Biochemist: The target is a bacterial MmeI-like N-terminal domain-containing protein: MSLSWNEIKDRALNFSREWENESSEDAEAKSFWDAFFNIFGVSRKRVASFERKVKKIDGKDGYIDLLWKGILLVEHKSLGKNLDRAYKQAKDYFPGLKDIDLPRYILVSDFARFRLYDLEEDTQHEFTIKELYKNIKLFGFIAGYQTASFKEQDPVNRDVPKAS

The starting design is a 77-residue minibinder: MPEEVRRRLESDDPAFQELYAQAERLIEAAGNDEPGTLRVLRLRILGYFNVFPPALLRRLYEYVKAEARAEVARNRQ

A model of the two together, with the target as the first chain:
Amino acid sequence: MSLSWNEIKDRALNFSREWENESSEDAEAKSFWDAFFNIFGVSRKRVASFERKVKKIDGKDGYIDLLWKGILLVEHKSLGKNLDRAYKQAKDYFPGLKDIDLPRYILVSDFARFRLYDLEEDTQHEFTIKELYKNIKLFGFIAGYQTASFKEQDPVNRDVPKAS
Amino acid sequence: MPEEVRRRLESDDPAFQELYAQAERLIEAAGNDEPGTLRVLRLRILGYFNVFPPALLRRLYEYVKAEARAEVARNRQ
């Protein structure tokens, strides 16, 4: 069941009020992401797993913070940490994933900022939790909406260092 | 095959040999689903971005993409 964009926007505003003053990563991260998916009317538990174990290139175990197989990989950091590093860490998990589990989207966050990478269109968008309500349409893939129309409204492609 | 790719493959680098083996598997699969195969290839190469120079990965991608497209063309004949 797809929520209207107006309802999604209202939920995003409420989410941002609830979480904007939260700085703790540890005890609240799972609750944060559960609430984030609920903005779009989606149960995180039905679609994605926390702390997915994968084997890295060096043979050591890595743990993906949140994986929705084939769709979205989330990597989060403590408030204020470097999101470029989070993106690099997210890519390091790919060798340990099956072909069908490789995501289209990477979302990196320090719980105050979000950066969404679309790996098929080579785009990225960064915004604060206070700005989330203005950017909810970027997450149409979560809400069950077609994302192609919203891509046409984002004319700037960033040159993400990819093999393409 | 681009010379840089060939040279690296011959250098007995296990990580590159593994990446190349994945790429070969995808070339063979391309006859059944080229768009899906190229999507996976791009993502596989992205997973090695922090291990190999971007220029090397770009050359590998372009080579493998061309080989995959040739495989599709052969199958459509």

Where do they meet?

Structural biologist: Mostly along the binder's third helix. It covers a hydrophobic target patch formed by Phe94, Pro95, Leu102 and Leu119, bordered by the charged Lys88, Lys91, Asp92, Asp99 and Glu120. All structures and binding outcomes here are computed, not measured.

Biochemist: What does the first step, L57K with Y61F, do?

Structural biologist: Predicted affinity is far lower. Both positions lie in binder helix 4, neither originally in steady contact with the target, and the variant cannot be placed reliably. A charge replacing leucine might disturb the binder's fold, but the swaps aren't separated.

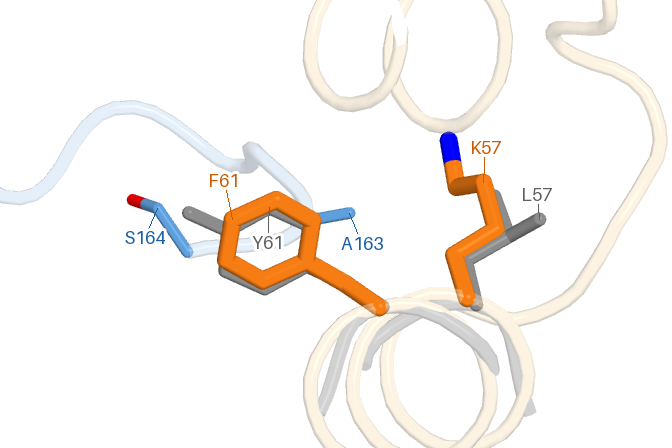
L57K and Y61F near target Ala163 and Ser164, with old side chains gray, new ones orange and target residues blue. Here and below, any dashes link polar atoms that lie close in one sampled model; some don't hold up in repeat predictions, and the text doesn't count them.

Biochemist: And R44I with G47F, in helix 3?

Structural biologist: That pair underperforms badly in silico. Binder Arg44 normally hydrogen-bonds to the backbone of target Phe94 and Leu97 and forms a salt bridge with Asp99. Isoleucine can do neither, while phenylalanine adds bulk where Gly47 skims the target. Either could explain why no dependable pose emerges.

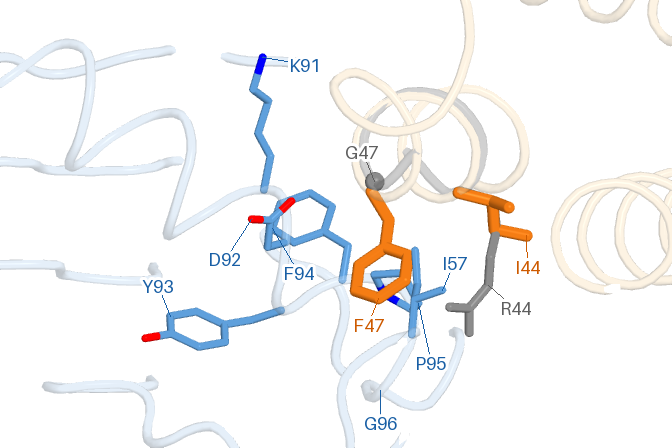
R44I and G47F beside target Ile57, Lys91, Phe94 and Pro95.

Biochemist: What about G47V alone?

Structural biologist: It is expected to be a much weaker binder. Gly47 lies close to target Ile57, Lys91, Asp92, Phe94 and Pro95, whereas valine grazes only Lys91 and Phe94. The binder shifts, its Tyr48 leaves Pro95, and its Asn50 loses hydrogen bonds to target Lys88 and Asp92. There seems to be no room for a branched side chain.

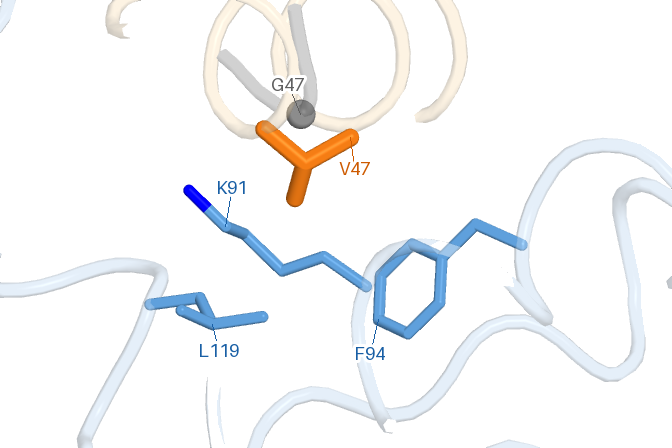
G47V with target Lys91, Phe94 and Leu119.

Biochemist: How do L57D and E62H fare together?

Structural biologist: They fall far below the start in predicted affinity. Neither original helix 4 residue holds the target, so contacts don't explain the lack of a credible complex. Both variants that put a charge at binder position 57 fare poorly, which may reflect a folding role for leucine.

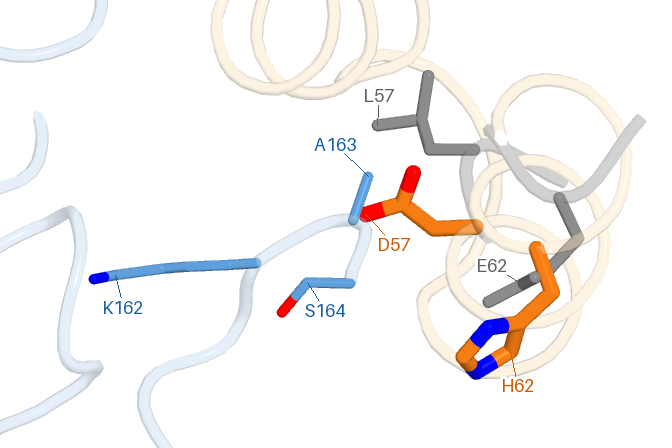
L57D and E62H near target Lys162, Ala163 and Ser164.

Biochemist: What happens with N50S?

Structural biologist: Predicted affinity drops steeply. Asn50, at the end of binder helix 3, rests against target Lys88 and hydrogen-bonds to its backbone and to Asp92. Serine keeps the packing and the Asp92 bond but loses the backbone bond, probably being too short, and the binder moves.

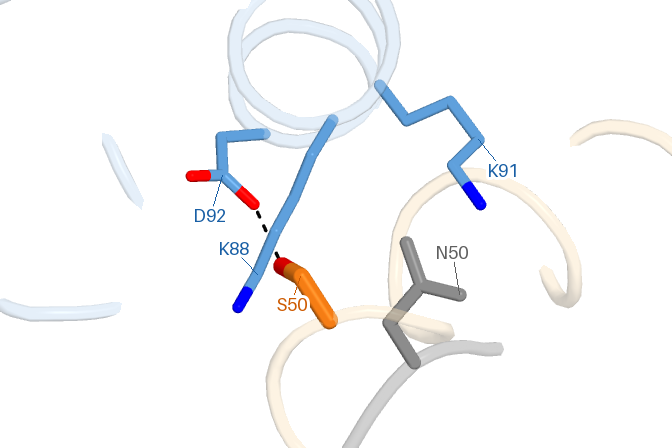
N50S beside target Lys88, Lys91 and Asp92.

Biochemist: And G47Y?

Structural biologist: It heavily underperforms in silico, with no trustworthy placement on the target. As with valine, I infer that a side chain obstructs the close approach that glycine allows.

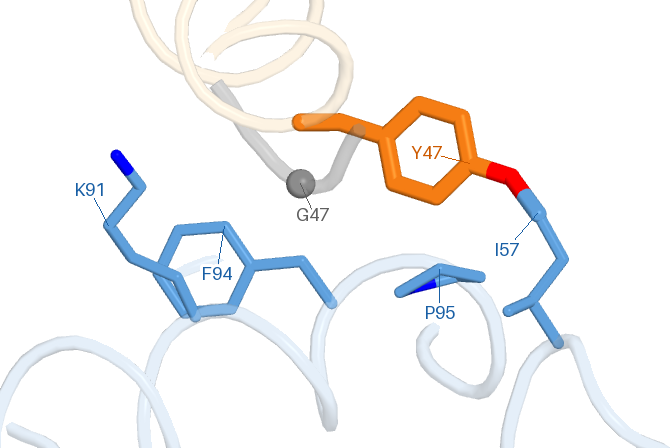
G47Y with target Ile57, Lys91, Phe94 and Pro95.

Biochemist: What does N50Y do?

Structural biologist: Predicted affinity is lower. Tyrosine lies against target Lys88 and Lys91 but makes neither of asparagine's hydrogen bonds. Laying a ring along the lysines' hydrocarbon stems may compensate partly, which would fit a smaller loss than with serine.

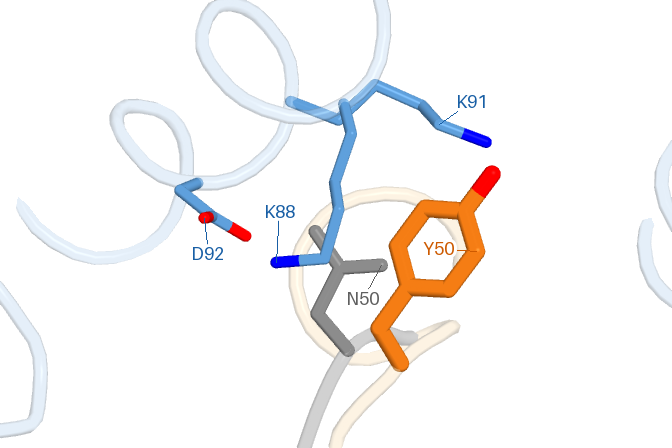
N50Y beside target Lys88, Lys91 and Asp92.

Biochemist: Suppose L43W accompanies N50Y?

Structural biologist: Then we expect a far weaker binder than the start, and no convincing pose appears. Binder Leu43 normally nestles against target Phe94, Leu102 and Leu119. Since N50Y alone costs less, tryptophan probably adds harm by overfilling that patch.

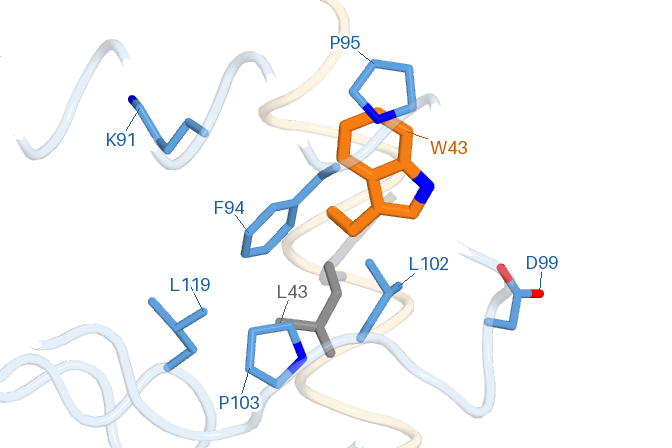
L43W among target Phe94, Leu102, Pro103 and Leu119.

Biochemist: How about F52Y, in the loop after helix 3?

Structural biologist: Predicted affinity is about the same. Neither ring engages the target steadily. Elsewhere, binder Phe49 gains contact with target Val156 and binder Tyr61 hydrogen-bonds to target Glu152, while binder Leu43 parts from target Phe94. The start remains the working design.

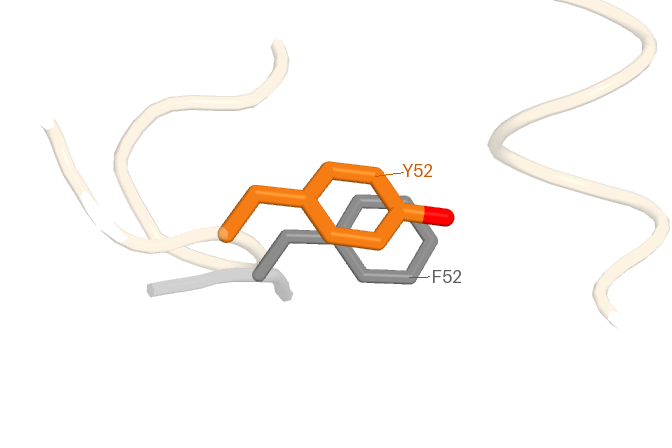
F52Y, with no target residue near enough to draw.

Biochemist: And F49S?

Structural biologist: It outperforms the start in silico and becomes the working design. On helix 3, Phe49 leans against target Lys91, whereas serine hydrogen-bonds to it. A small polar group seems better suited to this charged rim than an aromatic ring.

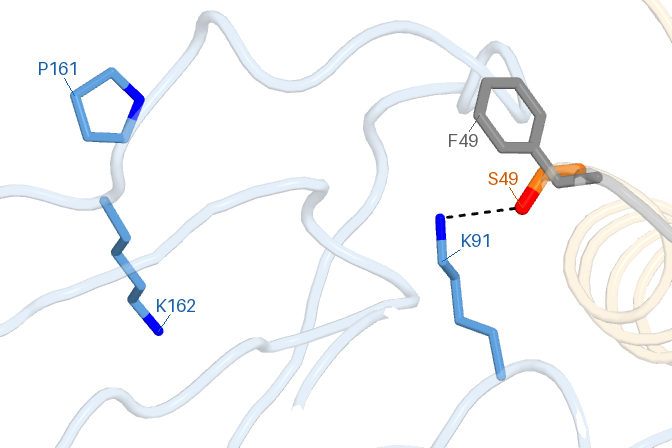
F49S with target Lys91, Pro161 and Lys162.

Biochemist: What comes of adding E18Q and R39K?

Structural biologist: Predicted affinity is higher, and both carry forward. In the working design, binder Arg39 contacts target Glu120 without a salt bridge; lysine forms one and also reaches target Phe150. On helix 2, Glu18 has no lasting contact, but glutamine brushes target Ile57 and Pro95, and binder Gln22 gains a hydrogen bond to the Pro95 backbone. Either swap could be responsible.

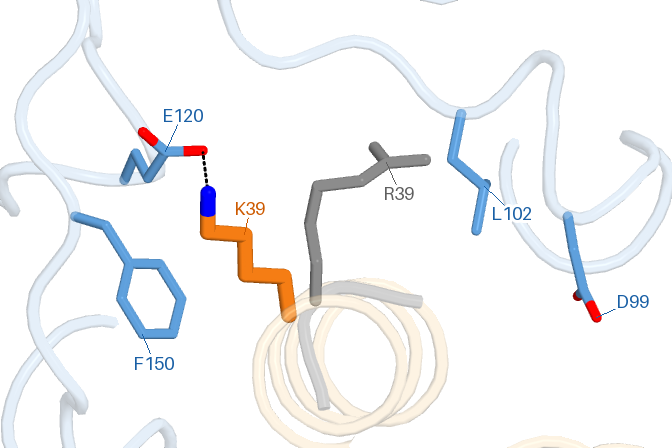
R39K with target Asp99, Leu102, Glu120 and Phe150.

Biochemist: What if that lysine changes, K39T?

Structural biologist: The variant performs comparably in silico, and Lys39 stays. Threonine only grazes target Glu120, giving up the salt bridge and the Phe150 contact, so neither appears essential.

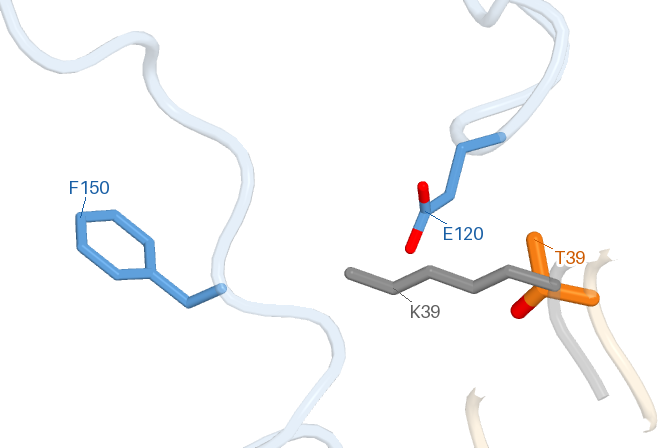
K39T near target Glu120 and Phe150.

Biochemist: And P35E, early in helix 3?

Structural biologist: Predicted affinity hardly moves, so the swap isn't kept. Proline touches target Phe150 and glutamate finds no steady partner, again suggesting that Phe150 contributes little.

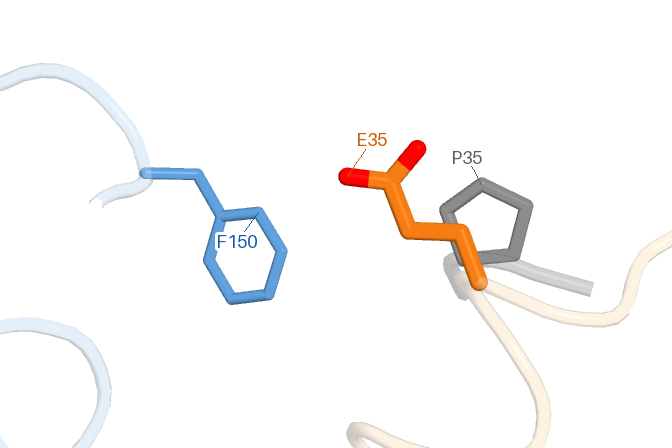
P35E near target Phe150.

Biochemist: How does the step with L26R and P35I turn out?

Structural biologist: It is expected to give a stronger binder, and both swaps join the working design. On helix 2, Leu26 scarcely reaches target Asp99, while arginine settles against it. Isoleucine loses proline's contact with target Phe150. A positive charge near an aspartate is a plausible benefit, though neither swap is isolated.

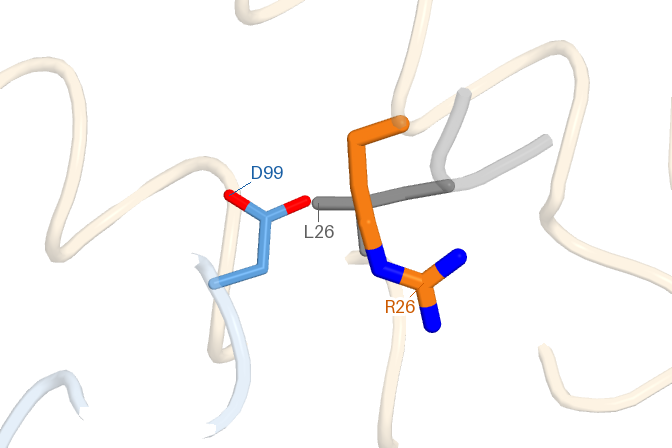
L26R beside target Asp99.

Biochemist: What about P53S with V64F?

Structural biologist: There is no appreciable change in predicted affinity, and neither is retained. These binder positions, in a loop and helix 4 respectively, stay off the interface. Binder Lys39 regains target Phe150 and binder Arg69 forms a salt bridge with target Glu152, without evident benefit.

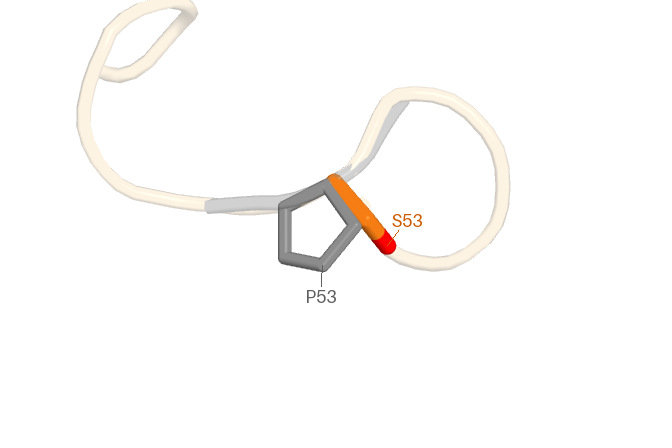
P53S, with no target residue within drawing range.

Biochemist: And D33W, in the loop before helix 3?

Structural biologist: It underperforms by a wide margin in silico. Aspartate has no regular target partner, and tryptophan merely brushes target Pro161. The pose changes: binder Arg26 gains a salt bridge with target Asp99, but binder Gln22 loses its bond to target Pro95. Perhaps the loop helps position the helices, though the local contacts don't establish that.

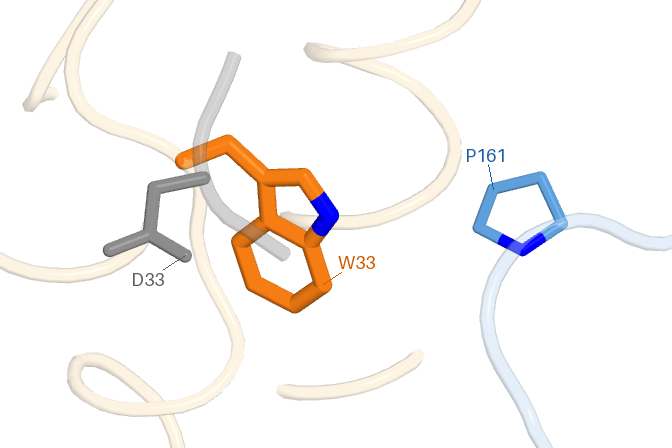
D33W near target Pro161.

Biochemist: What do R26Y and R44K do?

Structural biologist: Together they make predicted affinity much lower. Binder Tyr26 still touches target Asp99 and adds a hydrogen bond to it. Binder Lys44 preserves arginine's interactions with target Asp99, Leu97 and Leu102 but loses the Phe94 backbone bond. The binder shifts, and its Gln22 releases target Pro95. Lysine probably can't span the backbone sites that arginine's broad guanidinium reaches, although tyrosine may share the blame.

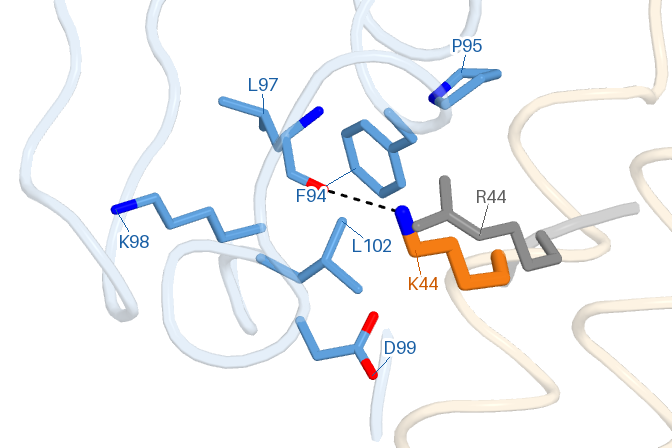
R44K with target Phe94, Leu97, Asp99 and Leu102.

Biochemist: And V40L with N50S?

Structural biologist: A much weaker binder is expected. On helix 3, Val40 sits against target Asp99, whereas leucine only skims Asp99 and Leu102. Binder Ser50 bonds to target Asp92 but loses Lys88, and binder Gln22 loses its backbone bond. New contacts, from binder Arg26 to target Asp99 and from binder Ile35 and Lys39 to target Phe150, don't compensate. N50S is already damaging alone, so leucine's share is unclear.

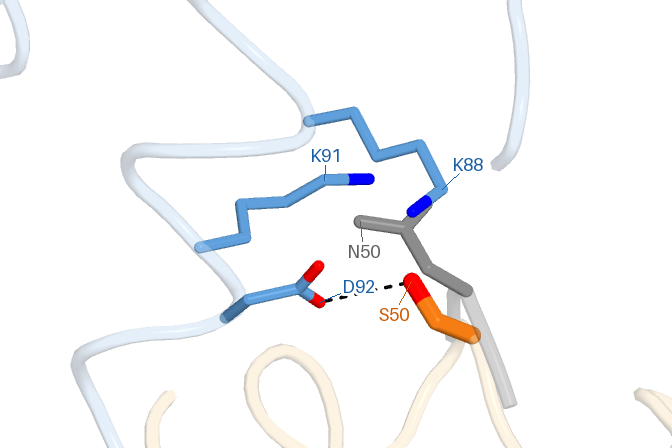
N50S with target Lys88, Lys91 and Asp92.

Biochemist: Which design comes out best overall?

Structural biologist: The one carrying E18Q, L26R, P35I, R39K and F49S. Its predicted affinity is far higher than the start's, and its interface is confidently modelled. Its sequence is: MPEEVRRRLESDDPAFQQLYAQAERRIEAAGNDEIGTLKVLRLRILGYSNVFPPALLRRLYEYVKAEARAEVARNRQ

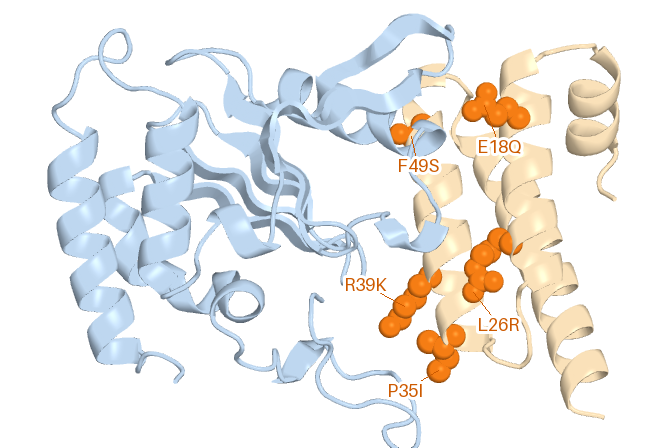
The final complex, with the target pale blue, the binder pale orange and side chains that differ from the start as orange spheres.

Biochemist: So what does this target want from a binder?

Structural biologist: The predictions favor a closely seated helix that hydrogen-bonds to the target's backbone. That means arginine at binder position 44 for target Phe94, Leu97 and Asp99, asparagine at 50 for target Lys88 and Asp92, and glycine at 47 for clearance. Leucine at 43 suits the hydrophobic patch, supported by binder Val40, Leu46 and Tyr48, and a small polar serine at 49 suits target Lys91.

From helix 2, the favored design brings Gln22 to the backbone of target Pro95 and Arg26 to target Asp99, though their individual contributions are uncertain. Binder positions 35 and 39 look tolerant. The predictions argue against bulk at 47, tryptophan at 43 or 33, replacing Arg44 or Asn50 and, more tentatively, putting a charge at 57.